# Nanobody design against an SgcJ/EcaC family oxidoreductase

A tryptophan in a loop just beyond a helix was the landmark of this site on the SgcJ/EcaC family oxidoreductase from Streptomyces antibioticus. All complexes described here were modeled, and their binding outcomes were predicted rather than measured.

Target sequence: MNIDTADIKAIEAIVATAERTQRAKDAEGFLALFHPDALWTTAHGKVLIGFDAIAEFTRTVLPAANWDGDVTYEAIHIEFLRPDVAAVKIRQIYHATEGDSEGSPLYVMTKQADGTWLLHAGQNTEVRV

Starting nanobody: QVQLQESGGGLVQAGGSLRLSCTASGRTLSSFNFGWFRQAPGKEREFVATVSSRGGSTDYADSVKGRFTISRDNAKNTVYLQMNSLKPEDTAVYYCAAIRFSRGGPFWADVYWGQGTQVTVSS

Residues were numbered sequentially along each chain, without an antibody scheme. The tryptophan, target W67, followed a helical stretch from E56 to A64, and the site also included Q22, F30, the A43–H44 loop and strand residues W40, Y94 and S101. The nanobody's framework met the helical stretch, CDR1 and CDR2 reached target N66, and CDR3 spread across much of the site. Each mutant was compared with the parent sequence, meaning the best design up to that point.

1. G104R, in CDR3, sent computed binding down. The glycine backbone had hydrogen-bonded to target Y94 and S101, whereas the arginine could not be placed reliably. A backbone lying so close to these strands may have left little room for a side chain.

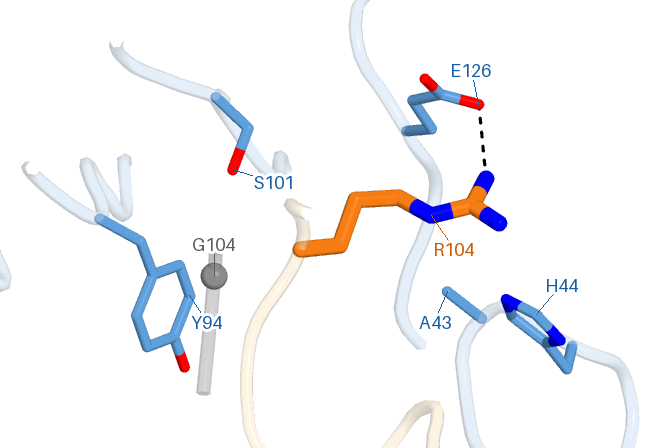
G104R is shown near target H44, Y94 and S101, with the old residue in gray, the new one in orange and the target's residues in blue. Only one of the repeated predictions is pictured each time, with dashes for its possible hydrogen bonds; the text goes by what most predictions agree on, which may be fewer bonds.

2. With F101Y, also in CDR3, computed binding went up. Phenylalanine had rested against target V61, A64, A65 and W67. Tyrosine kept all but W67 and added hydrogen bonds to the backbone of V61 and A65, a plausible benefit of its hydroxyl. Nearby, binder P106 reached target A65, binder F107 traded target W40 for F57 and T58, and binder D110 left target H44. This mutant became the parent sequence.

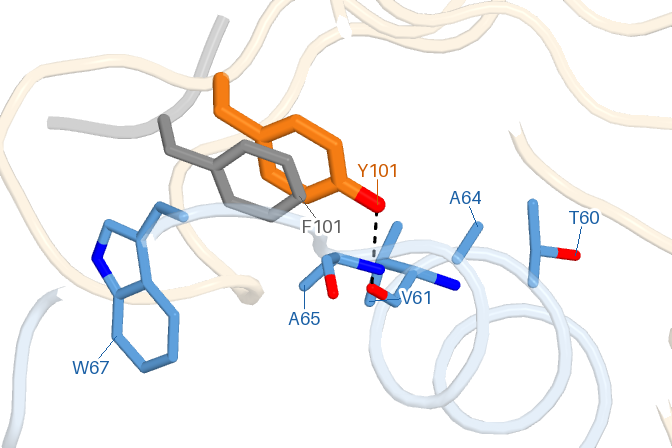
F101Y is shown beside target V61, A64, A65 and W67.

3. G104K drove computed binding far down. In the parent sequence, the glycine only grazed target W67, Y94 and S101, and the lysine mutant gave no dependable structure. As with arginine, bulk, positive charge or the loss of glycine's backbone freedom could have been responsible.

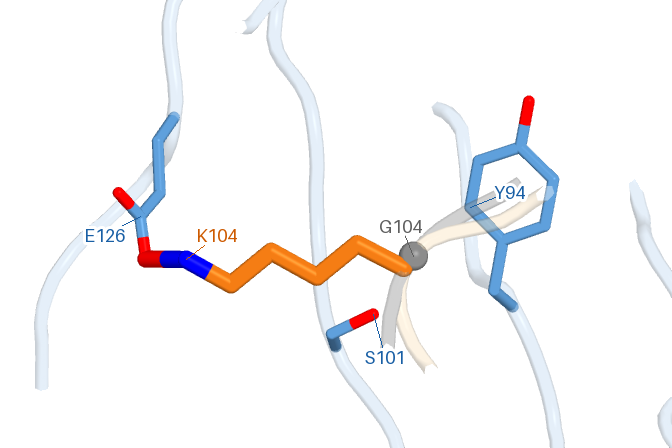
G104K appears with target Y94, S101 and E126.

4. The paired CDR3 swaps F107L/W108N raised computed binding. Leucine kept the phenylalanine's contacts with target Q22, F30 and T58 but lost F57 and V61. Tryptophan had spread from target A43 and H44 to Y94, S101–G103 and E126; asparagine stayed at A43 and H44, hydrogen-bonding to the A43 backbone. Binder R103 gained contact with target S101 and a salt bridge to E126, perhaps using the vacated space. This mutant alone could not separate the swaps, and both were carried forward.

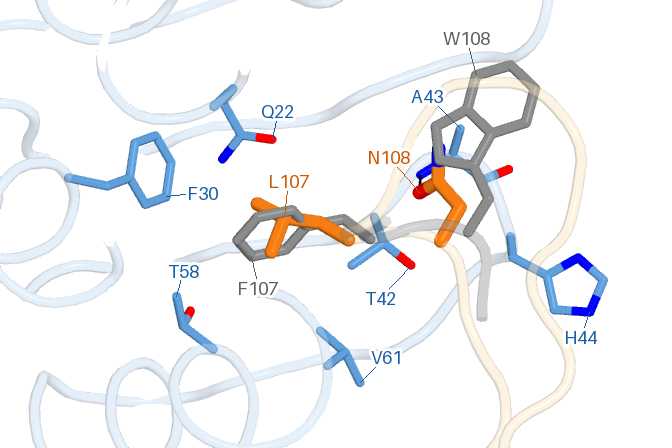
F107L/W108N is shown among target Q22, F30, A43, H44 and T58.

5. Computed binding fell sharply with R103Y. This CDR3 arginine had hydrogen-bonded to the backbone of target D100 and paired with E126. Tyrosine lay against target A43, S101–G103 and E126 but made neither polar link, suggesting that broader packing was a poor substitute for a positive charge beside the glutamate.

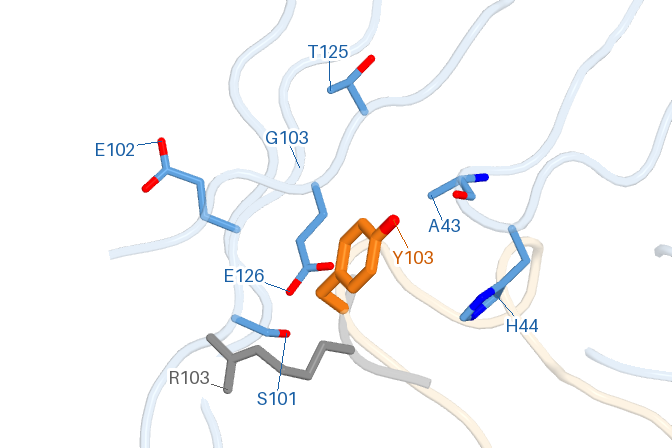
R103Y is drawn with target A43, S101, E102, G103 and E126.

6. L107R also took computed binding far down. Leucine had nestled against target Q22, F30 and T58, while arginine left them and hydrogen-bonded to target Q92. The patch around F30 probably suited a nonpolar side chain much better than a charged one, which is costly to remove from water.

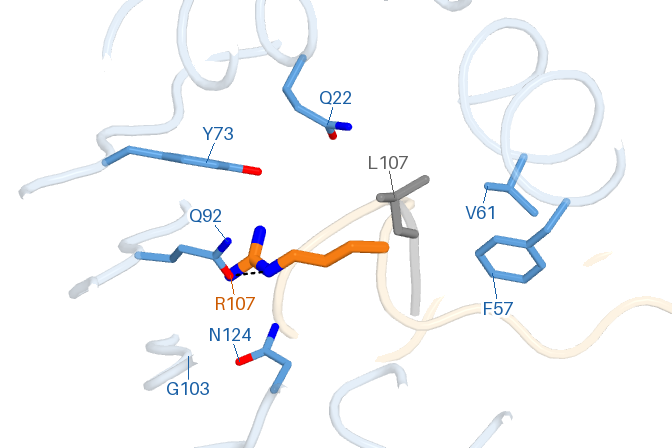
L107R appears near target Q22, F57, V61 and Q92.

7. For G105L/A109L, both in CDR3, computed binding dropped steeply. Glycine had just brushed target Y94, and alanine had sat against target V61. Neither leucine could be positioned with confidence. Crowding was a reasonable guess, but the loss could not be assigned to either swap.

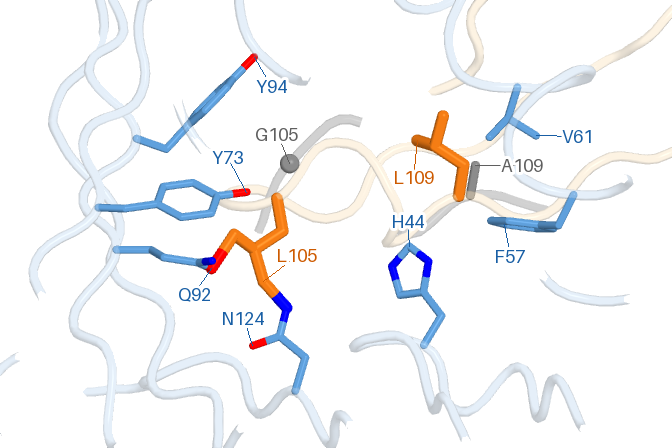
G105L/A109L is shown with target H44, F57, V61 and Y94.

8. S52M/P106R lowered computed binding. In CDR2, methionine extended the serine's contact with target N66 to A65 and W67, but the backbone hydrogen bond to N66 disappeared. In CDR3, arginine kept the proline's contact with target L62 and exchanged Y94 for A65. Binder R54 also gained a salt bridge to target E98. Losing the hydrogen bond or proline's rigidity may have outweighed the gains, though neither swap was tested alone.

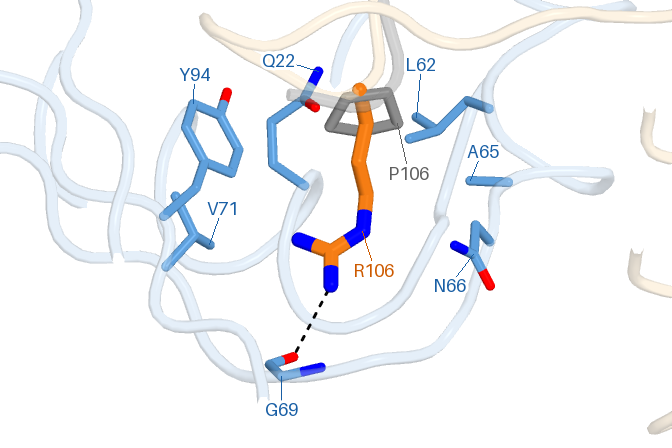
P106R is drawn beside target L62, A65 and Y94.

9. Computed binding went down with I99F, near the start of CDR3. Isoleucine had only skimmed target T60, V61 and A64, and phenylalanine pressed more fully against them. However, binder Y101 lost its hydrogen bond and packing with target V61, and binder L107 shifted from target T58 to L62. The larger ring seemed to gain its contacts at its neighbors' expense.

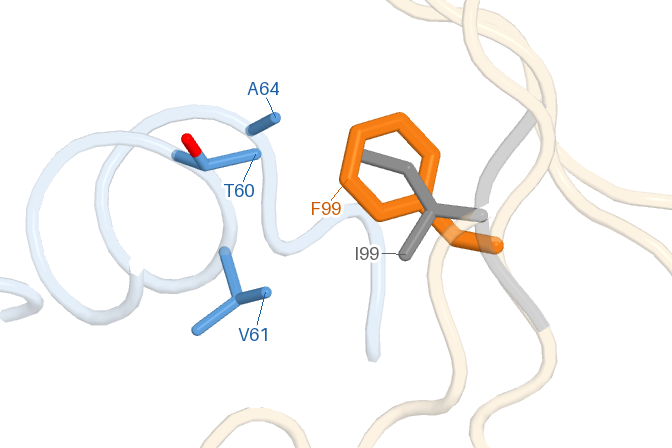
I99F is shown next to target T60, V61 and A64.

10. R103L brought computed binding down. Leucine still touched target S101, but the arginine's hydrogen bond to the D100 backbone and its salt bridge to E126 were gone. Like tyrosine, an aliphatic side chain appeared ill matched to this acidic part of the target.

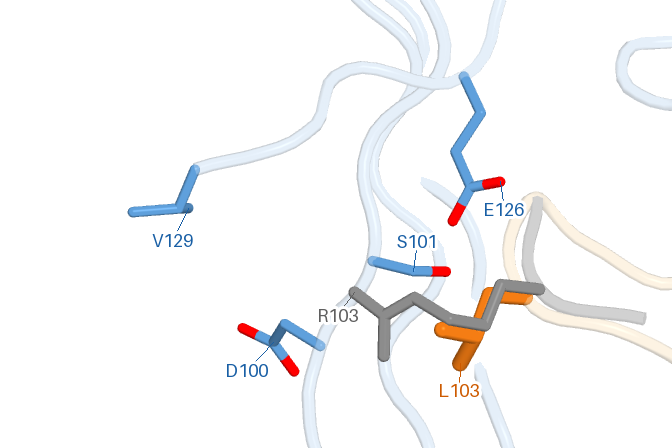
R103L appears with target D100, S101 and E126.

11. After N108M, computed binding went down. Methionine kept the contacts with target A43 and H44 and added T42, but lacked asparagine's hydrogen bond to the A43 backbone. A compact polar residue may have suited this target loop better than a longer, nonpolar one.

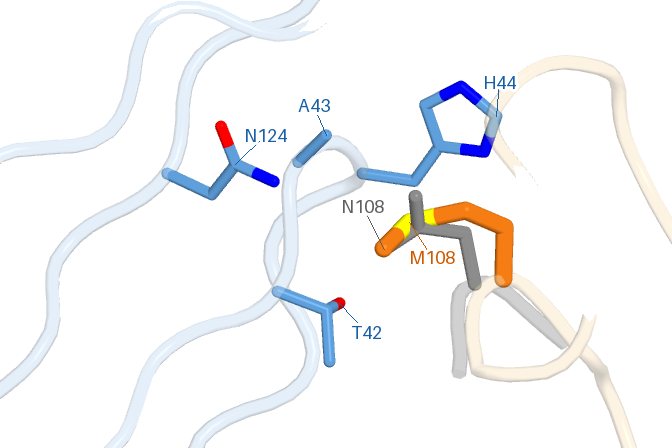
N108M is drawn near target T42, A43 and H44.

12. I99N produced a large fall in computed binding. Isoleucine's light contacts with target T60, V61 and A64 did not explain so great a loss, and the asparagine had no reliable placement. Taken with I99F, this suggested that a medium-sized hydrophobic residue helped support the shape of CDR3.

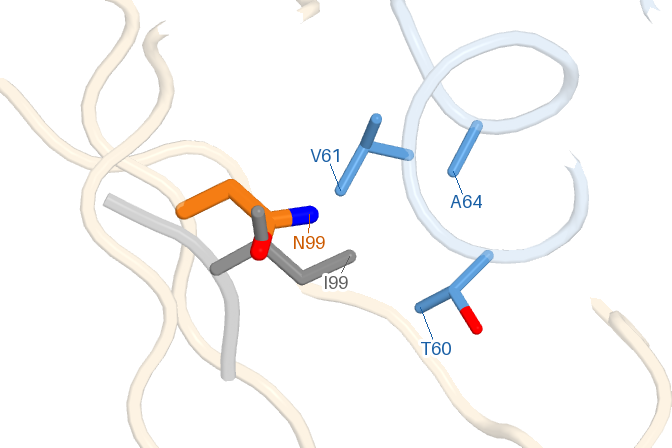
I99N is shown alongside target T60, V61 and A64.

13. R103S moved computed binding down. Serine touched target S101 and E102 and hydrogen-bonded to S101 through its own backbone, while binder G104 gained a backbone hydrogen bond to target Y73. These additions apparently did not repay the loss of arginine's links to target D100 and E126, a loss shared by every replacement tried here.

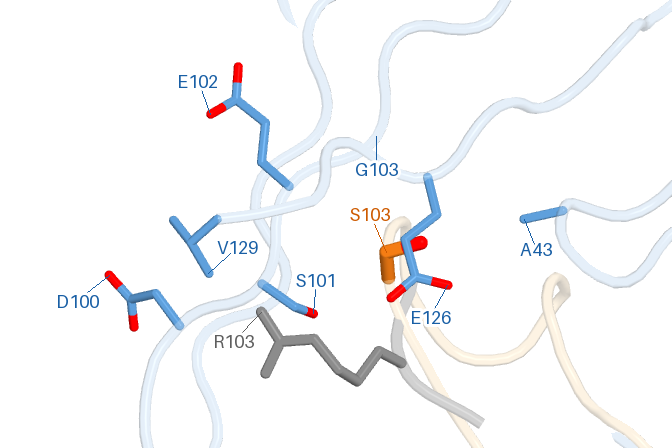
R103S appears among target D100, S101, E102 and E126.

14. Y101V left computed binding about level, and the parent sequence kept tyrosine. Valine lost the hydrogen bonds to the backbone of target V61 and A65 and sat against A65 and W67. Binder N33 gained a hydrogen bond to the target A65 backbone, and binder F37 and I99 reached target A64, although binder R103 lost its salt bridge. These shifts may have balanced out, so tyrosine's hydrogen bonds did not appear essential.

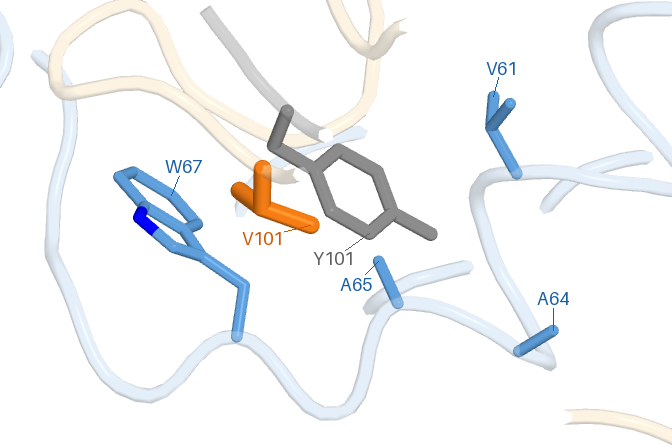
Y101V is drawn with target V61, A64, A65 and W67.

15. With L107F, computed binding went up. The restored phenylalanine kept leucine's contacts with target Q22, F30 and T58 and added W40, F57 and V61, probably filling this aromatic patch more completely. The gain came even though binder N108 lost its hydrogen bond and packing with target A43. The swap was kept.

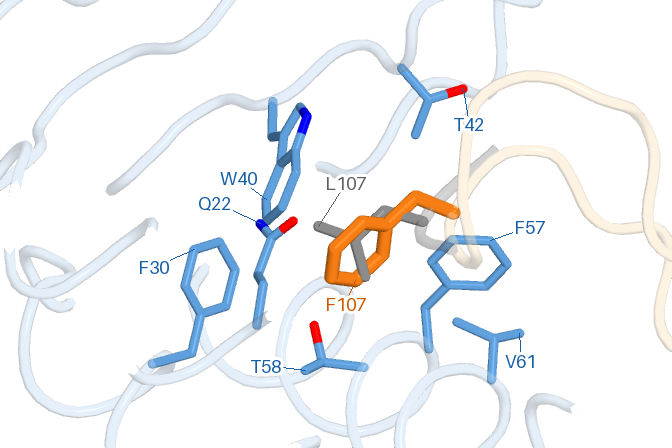
L107F is shown among target Q22, F30, W40, F57, T58 and V61.

That last mutant was the best design overall, with computed binding far above the start and a confidently predicted interface.

Final nanobody: QVQLQESGGGLVQAGGSLRLSCTASGRTLSSFNFGWFRQAPGKEREFVATVSSRGGSTDYADSVKGRFTISRDNAKNTVYLQMNSLKPEDTAVYYCAAIRYSRGGPFNADVYWGQGTQVTVSS

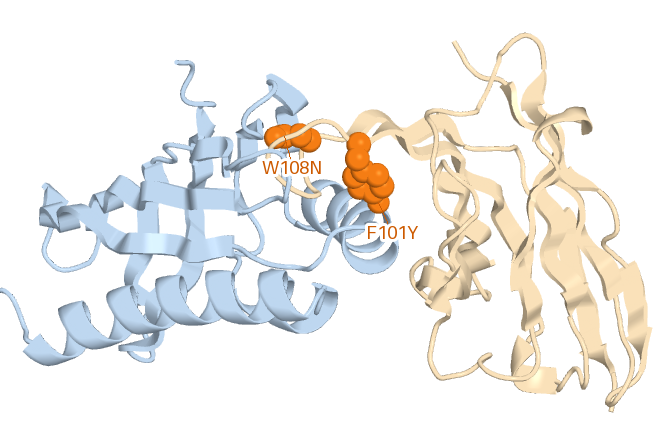
The whole final complex is shown with the target in pale blue, the binder in pale orange and the side chains that differ from the start as orange spheres.

The net change was F101Y/W108N. Because the final design differed from mutant 2 only at position 108, W108N accounted for the predicted gain between them, and F107L had been a handicap carried along with it. The benefit survived without the hydrogen bond to target A43, so removing tryptophan's bulk may have mattered more than that bond.

Against this target, the predictions favored an interface carried by CDR3. Binder position 107 did best with phenylalanine against target F30, W40 and F57, and position 108 with a compact polar asparagine beside target H44. Position 101 favored tyrosine, hydrogen-bonded to the backbone of target V61, A64 and A65, although valine did about as well. Position 103 favored arginine, which in the final model kept its hydrogen bond to target D100 but not its salt bridge. Untested framework contacts accompanied these: binder F37 and W113 on target T60, binder F47 on target P63 and A64, and salt bridges from binder E44 and R45 to target R59 and E56, respectively. The predictions also favored keeping binder I99 and G104, and avoiding the paired swaps G105L/A109L and S52M/P106R, uncharged replacements at 103, large nonpolar residues at 108, and long positive side chains at 104 or 107.